The target is an RNA polymerase sigma-70 region 4 domain-containing protein from Bacillaceae, a small, mostly helical fold, and the binder is a nanobody. The site poses a mixed chemical problem: greasy and aromatic side chains (Y11, Y18, M25, M29, F42) sit among charged ones (K14, D17, E24, E32, K34, E41). A binder has to cover the first group without stranding the second. Every structure and every outcome here comes from computation, with binding changes judged by a structure prediction model and never tested at the bench.

Residues are numbered sequentially along each chain, not by an antibody scheme. The parent is the best design so far, and each step tries its substitutions on it.

Target sequence: MVQGTMSAFEYFVKQLDYQVQTLEMILSMKEEGKSVEEISEFVGVSPTEVNKARPKHLEVAKEDLNRYQRRLKRGL
Starting binder sequence: EVQLVESGGGVVQPGGSLRLSCAASGSLSSSPRMAWYRQAPGKQRELVALILPDGRSYSADSVKGRFTISRVNAKDTVYLQMNSLRPEDTALYYCYMMSKVGSPHFNYWGQGTLVTVSS

Modelled complex:
């Protein structure tokens, strides 16, 4: 997929998938009481991004991802 | 491009053990962060464990003490040792790779390997 031209919609869906997984990693570790610094190092995101992450952001992003992935598969 | 291939899934009794493997192939420029996710029937996919290039690891509370993620960088392979398996661990287990931080076109999923825990 990365080889050759990726459509703008395919790239957008892949970007959203990355965001969803990153948010899940952050929020799972926050729920377990890990420090902002530890999460930042493990996930590879800034402390600001760790502090901003909220469960609602993950819920919305997951819903969007599922919808767009279905569209991508049908448009193949 | 990178391909991830999971293996080691199967049917096992409660209390049993399984070892999952995820082999990465293709053009790897460095040892990436690797993770295991799982998706049980009727549930959303969830993070199980995460491992850094240097071997430091994290496991979700639901599996802590029972599952251990490890890696062998020379083989581009990550493992999930699953002990004391329970029926609720039944799921499709996915390998996930973050080959470059902040660059979504360098993240990859495997096809999944099925683990069924039942008597």
């Amino acid at each position: 997929m990365v080889q050759g031209t990726m459509s703008a919609f395919e790239y957008f869906v892949k970007q959203l998938d990355y965001q969803v997984q990153t948010l899940e990693m952050i929020l799972s570790m926050k729920e377990e009481g890990k420090s902002v610094e530890e999460i930042s190092e493990f996930v590879g995101v800034s402390p600001t991004e760790v502090n901003k992450a909220r469960p609602k952001h993950l819920e919305v992003a997951k819903e969007d991802l599922n919808r767009y992935q279905r569209r991508l598969k049908r448009g193949l | 491009e990178v391909q991830l291939v999971e293996s080691g899934g199967g049917v096992v009794q409660p209390g049993g053990s399984l070892r999952l493997s995820c082999a990465a192939s293709g053009s790897l420029s460095s040892s990436p962060r690797m993770a295991w996710y799982r998706q049980a029937p009727g549930k959303q996919r969830e993070l199980v464990a995460l491992i850094l290039p240097d071997g430091r690891s994290y496991s979700a509370d639901s599996v802590k003490g029972r599952f251990t993620i490890s890696r062998v960088n020379a083989k581009d392979t990550v493992y999930l040792q699953m002990n004391s398996l329970r029926p609720e661990d039944t799921a499709l287990y996915y390998c996930y790779m973050m080959s470059k931080v902040g660059s979504p076109h360098f993240n990859y999923w495997g096809q999944g390997t099925l683990v069924t825990v039942s008597s």

The first step is M98N/V101L/S103D, all in the binder's CDR3 loop. In the parent, M98 packs against the target's Y18 and M25, V101 rests on G44, and S103 has no lasting contact. With these substitutions in place, the binder is predicted to underperform the parent, which stays as it was. N98 keeps only a marginal touch on Y18, while L101 still covers G44. A new salt bridge from the binder's R45 to E24 doesn't make up the difference. Probably a polar asparagine suits the greasy M25 surface poorly.

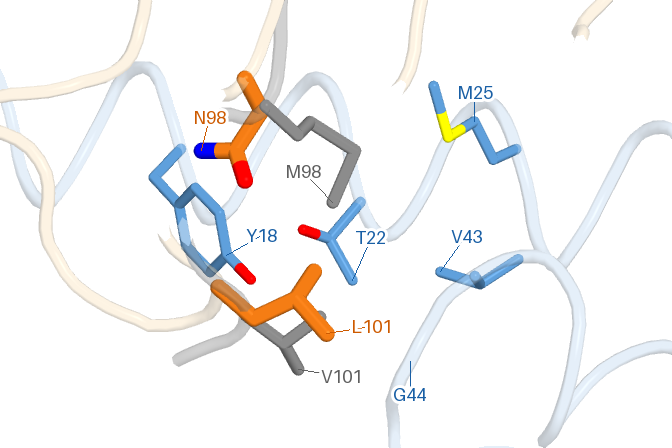
M98N and V101L near target residues Y18, M25 and G44, with the old side chains in gray, the new ones in orange and the target's residues in blue. Dashes in these pictures mark polar contacts in a single prediction; some don't hold up in repeat predictions, and the text doesn't count them.

The next step, M98A/F106V, returns to M98 and its packing on Y18 and M25, and also changes F106, a CDR3 residue without a steady partner. For this variant, predicted affinity decreases relative to the parent, which is kept. The model gives no trustworthy placement for the new side chains, so their contacts can't be read. One plausible factor is that alanine offers much less greasy surface than methionine.

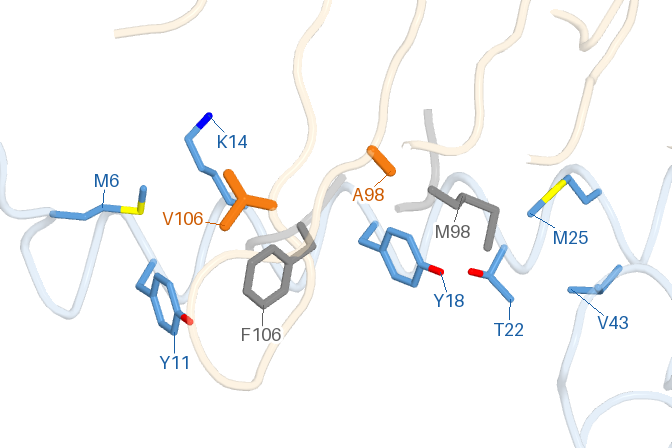
M98A and F106V, with target residues including Y11, K14, Y18 and M25.

Now take R56I/S59A/N107Y. In CDR2, R56 forms a salt bridge with E41 and packs on F42, while S59 only grazes E32. In CDR3, N107 makes a backbone hydrogen bond to K14 and packs on Y18. The trio is predicted to render the binder much less potent, and the parent stands. No reliable pose emerges, but isoleucine can't pair with the charge on E41, which may be part of the cost.

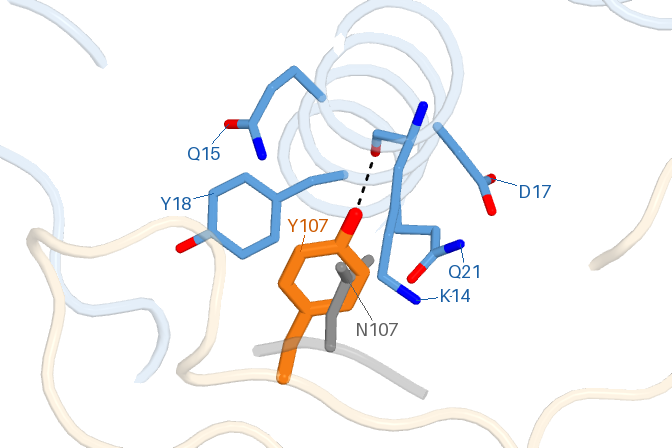
N107Y, with target residues K14, Q15, D17, Y18 and Q21.

Step four is L52F/Y58K/G102A. L52, in CDR2, packs on F42. Y58, also in CDR2, lies across M29, E32, K34 and F42 and hydrogen-bonds to E32. G102, in CDR3, makes a backbone hydrogen bond to Y18. With all three in place, the binder is predicted to fall far short of the parent, which is retained. The new contacts are again unresolved. A likely problem is K58, which trades an aromatic ring for a positive charge in a spot that includes K34.

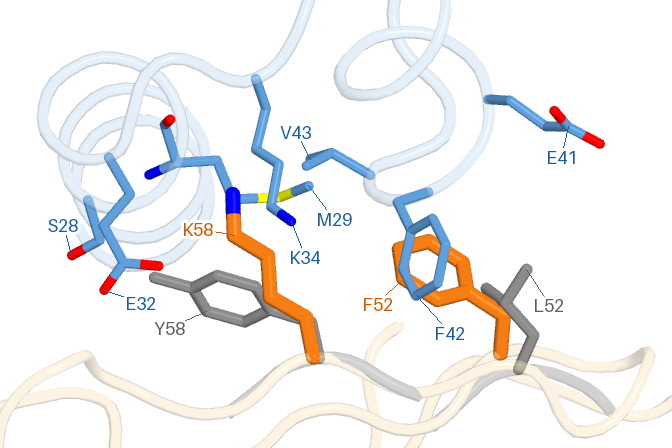
L52F and Y58K laid onto the earlier design's pose, with target residues including M29, E32, K34 and F42.

L52E/F106W tests the same F42-packing position with an acid, and puts a larger aromatic at 106, where the parent's phenylalanine has no steady contact. Variant L52E/F106W shows a large predicted drop in affinity relative to the parent, which carries on. Its side chains can't be placed with confidence. Setting a charged glutamate against the ring of F42 is the likelier fault, though the pairing leaves F106W's share unknown.

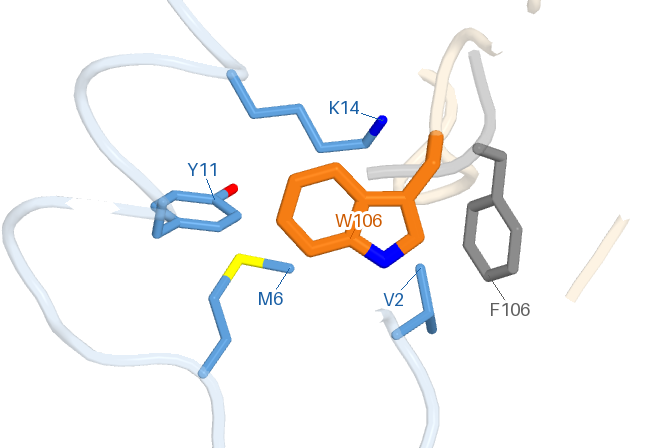
F106W laid onto the earlier design's pose, with target residues V2, M6, Y11 and K14.

The following step, L50W/Y58R, stays in CDR2. L50 packs on M25 and F42, next to Y58 with its broad contact on M29, E32, K34 and F42. The pair is predicted to make the binder far less potent, so the parent is unchanged. The model can't settle the new arrangement. Arginine could in principle pair with E32, but it gives up the tyrosine's ring and brings positive charge near K34.

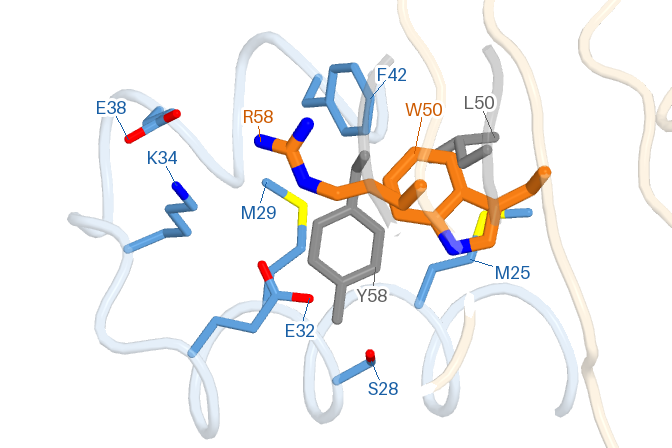
L50W and Y58R, with target residues including M25, M29, E32, K34 and F42.

R33W/S59Y moves to CDR1. The side chain of R33 hydrogen-bonds to the backbone of E41 and F42 and packs on F42 and V43; S59 merely brushes E32. With R33W/S59Y in place, the binder is predicted to underperform the parent by a wide margin, and the parent remains. No dependable contacts can be assigned. Tryptophan has far less hydrogen-bonding capacity than arginine, which may explain some of the loss.

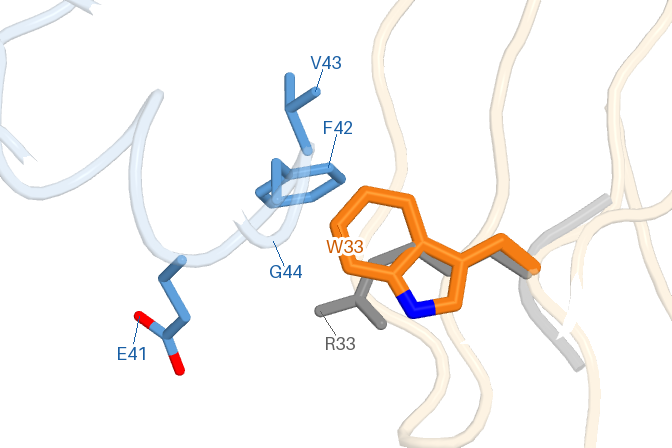
R33W laid onto the earlier design's pose, with target residues E41, F42, V43 and G44.

L50F/Y58R/G102D combines three positions already met: L50 on M25 and F42, Y58 on its mixed patch, and G102 with its backbone hydrogen bond to Y18. Variant L50F/Y58R/G102D has a much lower predicted affinity than the parent, which is kept. The pose is too uncertain to read. Losing the tyrosine's aromatic surface at 58 is again a reasonable suspect, but nothing here separates the three changes.

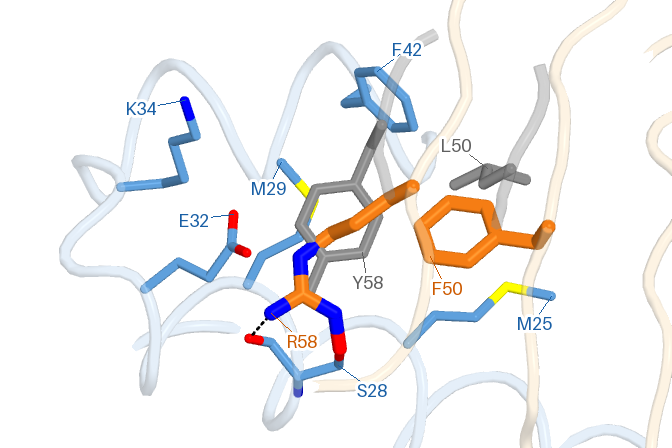
L50F and Y58R, with target residues M25, S28, M29, E32, K34 and F42.

L50M/V101N/S103T is a milder set on paper. L50 packs on M25 and F42, V101 rests on G44, and S103 has no settled partner. Together they are predicted to render the binder less potent, and the parent stays. M50 keeps both of its predecessor's contacts, but N101 loses G44, and the binder's Y37 no longer packs on M25. The lost packing probably matters more than the methionine itself.

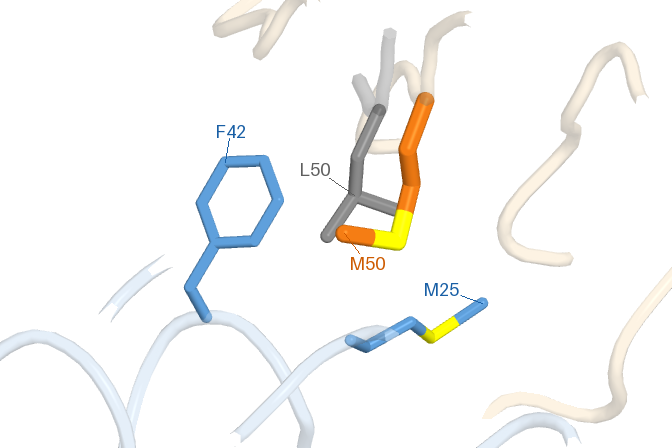
L50M, with target residues M25 and F42.

Y58H/N107R pairs the broad CDR2 contact of Y58 with the CDR3 residue N107, which bonds to K14 through its backbone and packs on Y18. With both in place, the binder is predicted to underperform the parent, which is retained. H58 still packs on M29, E32 and F42 and hydrogen-bonds to S28 and E32, but it leaves K34. R107 keeps Y18 and loses the bond to K14, perhaps because two positive charges make poor neighbors.

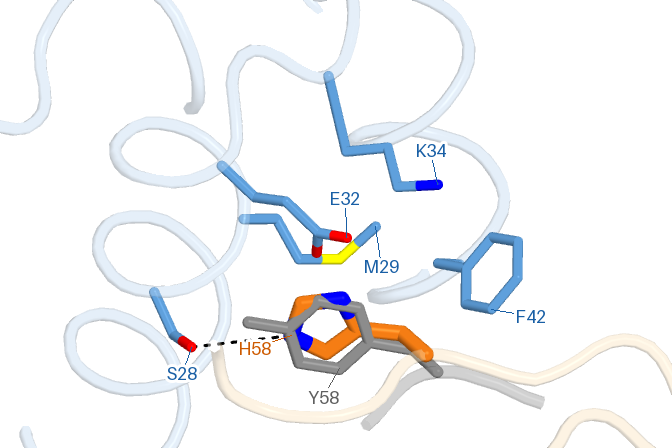
Y58H, with target residues S28, M29, E32, K34 and F42.

Y96H/G102A/N107V is confined to CDR3. Y96 packs on Q21 and M25, G102 bonds through its backbone to Y18, and N107 does the same to K14 while packing on Y18. For this variant, predicted affinity decreases relative to the parent, which goes forward unchanged. The contacts can't be read with confidence. Histidine is smaller and more polar than tyrosine, so weaker cover over M25 is one possible cause.

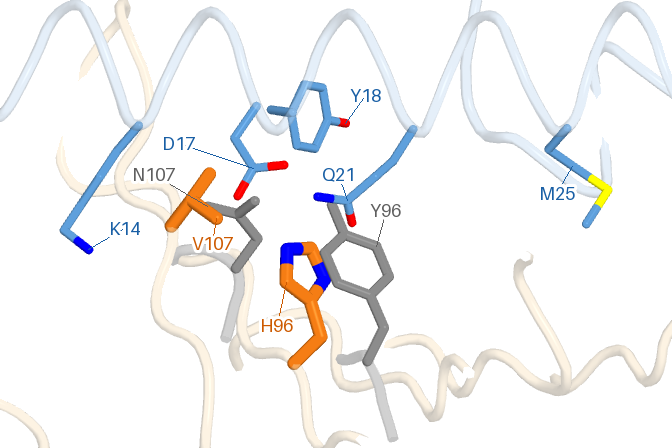
Y96H and N107V, with target residues K14, D17, Y18, Q21 and M25.

V101E/F106V/N107A also works along CDR3. V101 rests on G44, F106 lacks a lasting contact, and N107 has its backbone bond to K14 and its packing on Y18. The trio is predicted to render the binder more potent, so it becomes the new parent. E101 finds no steady partner, but V106 now packs on Y11, K14 and Q15. A107 keeps a backbone-to-backbone hydrogen bond with K14 and packs on D17 and Y18. The compact, greasy V106 likely helps, though the three changes aren't separated.

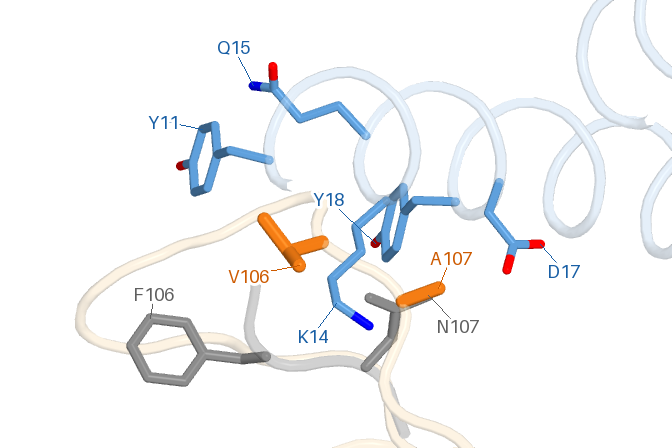
F106V and N107A, with target residues Y11, K14, Q15, D17 and Y18.

L52I/P104V builds on that parent. L52 packs on F42, while P104, in CDR3, has no steady contact here. With L52I/P104V in place, the binder is predicted to outperform the parent by a wide margin, and both changes are carried forward. I52 still packs on F42, and V104 now packs on Y11 and Q15. Nearby, E101 gains packing and a hydrogen bond with Y11, and Y108 packs on K14. The fuller contact around Y11 is the likeliest reason, with no way to divide the credit.

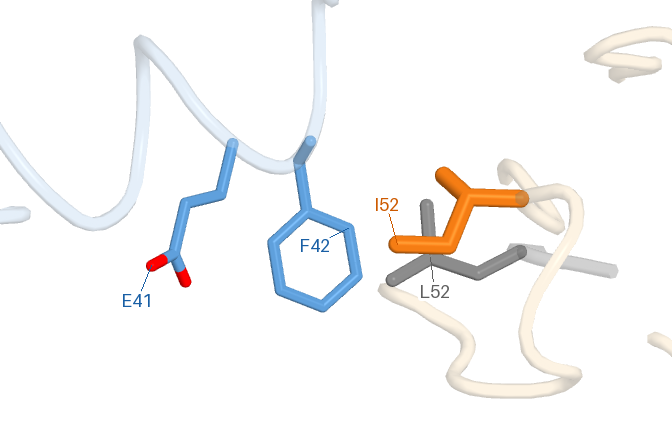
L52I, with target residues E41 and F42.

R33L/A107G returns to the CDR1 arginine, which in this parent hydrogen-bonds to the backbone of E41 and F42 and packs on V43. A107 has its backbone bond to K14 and its packing on D17 and Y18. Variant R33L/A107G suffers a large predicted loss of affinity relative to the parent, which is kept. The binder is placed differently on the target: L33 now packs on Y11 and F12, and G107 only skims Q19. Leucine can't make the arginine's hydrogen bonds, which may help explain why the original placement is lost.

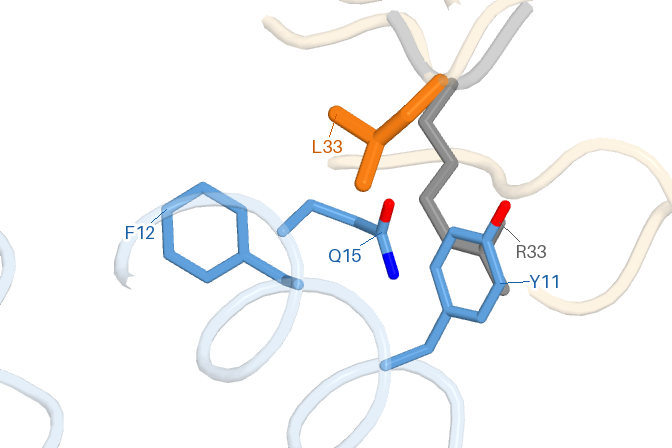
R33L, with the old binder laid onto the new pose and target residues Y11, F12 and Q15.

V104L/Y108E probes two recent contacts, V104 on Y11 and Q15, and Y108 on K14. The pair is predicted to render the binder less potent, so the parent stands. E108 forms a salt bridge with K14, as its charge would suggest, yet L104 keeps Q15 and loses Y11. The new ion pair apparently doesn't repay the poorer fit against Y11.

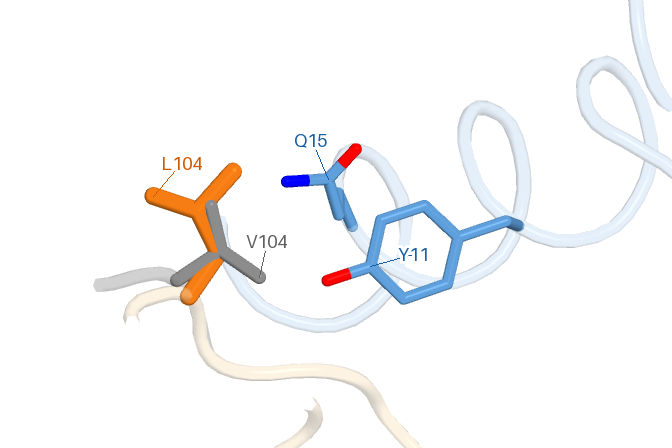
V104L, with target residues Y11 and Q15.

R56V/Y108L changes R56, with its salt bridge to E41 and packing on F42, and Y108, which packs on K14. With both in place, the binder is predicted to fall well below the parent, which remains. V56 still packs on F42 but can't hold the salt bridge, and L108 has no steady contact. E101 also loses its hydrogen bond to Y11. The missing charge opposite E41 is a likely contributor.

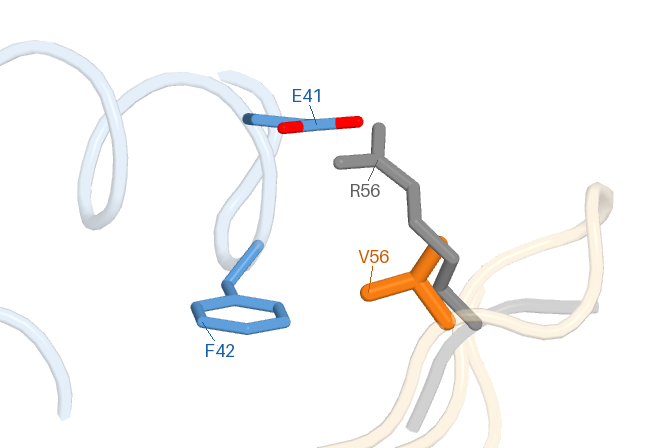
R56V, with target residues E41 and F42.

V104T/Y108R revisits V104 on Y11 and Q15, and Y108 on K14. Variant V104T/Y108R shows a much lower predicted affinity than the parent, which is retained. T104 holds Y11 but drops Q15, and R108 sits close to K14, positive against positive. E101 and V106 also lose their contacts with Y11. That repulsion, along with a more polar residue at 104, plausibly unsettles this part of the loop.

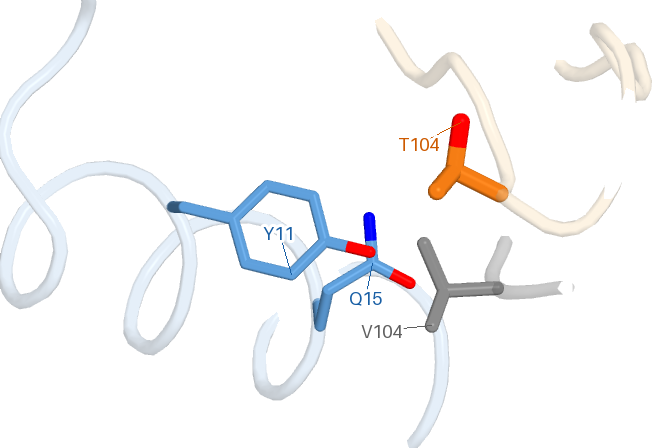
V104T, with target residues Y11 and Q15.

Y58N/Y96W/Y108F alters three tyrosines: Y58 on M29, E32, K34 and F42, with its hydrogen bond to E32; Y96 on Q21 and M25; and Y108 on K14. Together they are predicted to render the binder far less potent, and the parent is unchanged. W96 and F108 keep their predecessors' packing. N58 keeps the bond to E32 and the contact with F42 but leaves M29 and K34, so the loss of the ring at 58 is the most visible weakness.

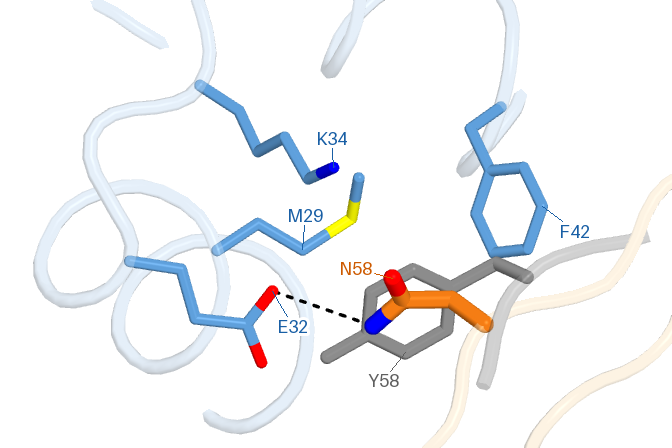
Y58N, with target residues M29, E32, K34 and F42.

R33L/S57T again replaces the arginine that bonds to the backbone of E41 and F42, this time alongside S57, a CDR2 residue that barely reaches F42. With R33L/S57T in place, the binder is predicted to underperform the parent by a wide margin, so the parent is kept. The binder shifts to a different placement once more, with L33 packing on Y11 and F12 and T57 just grazing A8. Losing the arginine's polar contacts is the likely common thread with the earlier R33L variant.

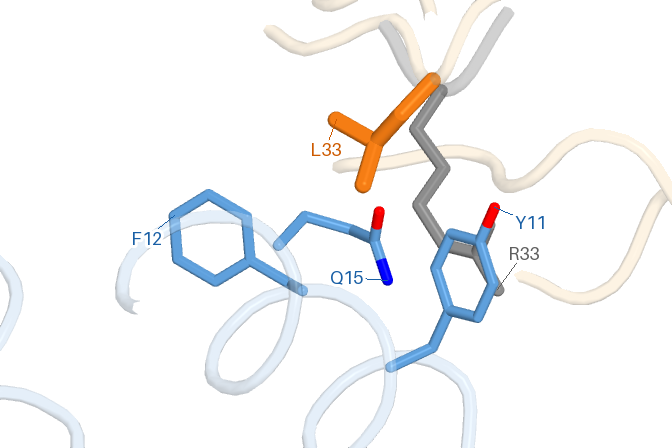
R33L, with the old binder laid onto the new pose and target residues Y11, F12 and Q15.

The best design overall is therefore the parent that carries L52I, V101E, P104V, F106V and N107A. It is predicted to bind far better than the starting binder.

Final binder sequence: EVQLVESGGGVVQPGGSLRLSCAASGSLSSSPRMAWYRQAPGKQRELVALIIPDGRSYSADSVKGRFTISRVNAKDTVYLQMNSLRPEDTALYYCYMMSKEGSVHVAYWGQGTLVTVSS

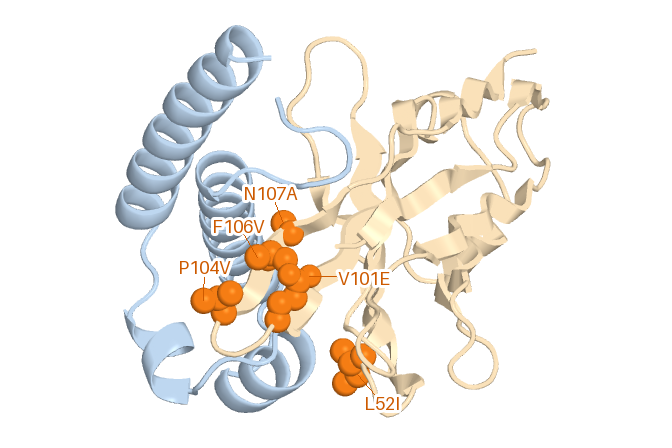
The whole final complex, with the target in pale blue, the binder in pale orange and the side chains that differ from the start as orange spheres.

What does this target want from a binder? Around E41 and F42, the predictions favor arginine at binder positions 33 and 56. R33 reaches the target's backbone, R56 pairs with E41, and every variant that replaces either one fares far worse, though always with another change alongside. Position 58 favors tyrosine, whose ring and hydrogen bond suit the mixed patch of M29, E32, K34 and F42; lysine, arginine, histidine and asparagine all appear in weaker variants. Against F42, position 52 seems to want a greasy, compact side chain: isoleucine is in the best design, while phenylalanine and glutamate appear in much weaker ones. Leucine at 50 and methionine at 98 also look worth keeping over the greasy surface that includes M25.

Along the helix bearing Y11, K14 and Y18, the predictions favor small or medium side chains: valine at 104 and 106, and alanine at 107. F106V also appears in a weaker variant, beside M98A, so it isn't enough alone. Glutamate at 101 comes to engage Y11 only once V104 and I52 are present, and tyrosine at 108 does better over K14 than any replacement tried. The things to avoid are positive charge close to K14 or K34, acid against F42, and the loss of arginine beside E41. Because the substitutions came in groups, these are leanings to test one at a time, not settled rules.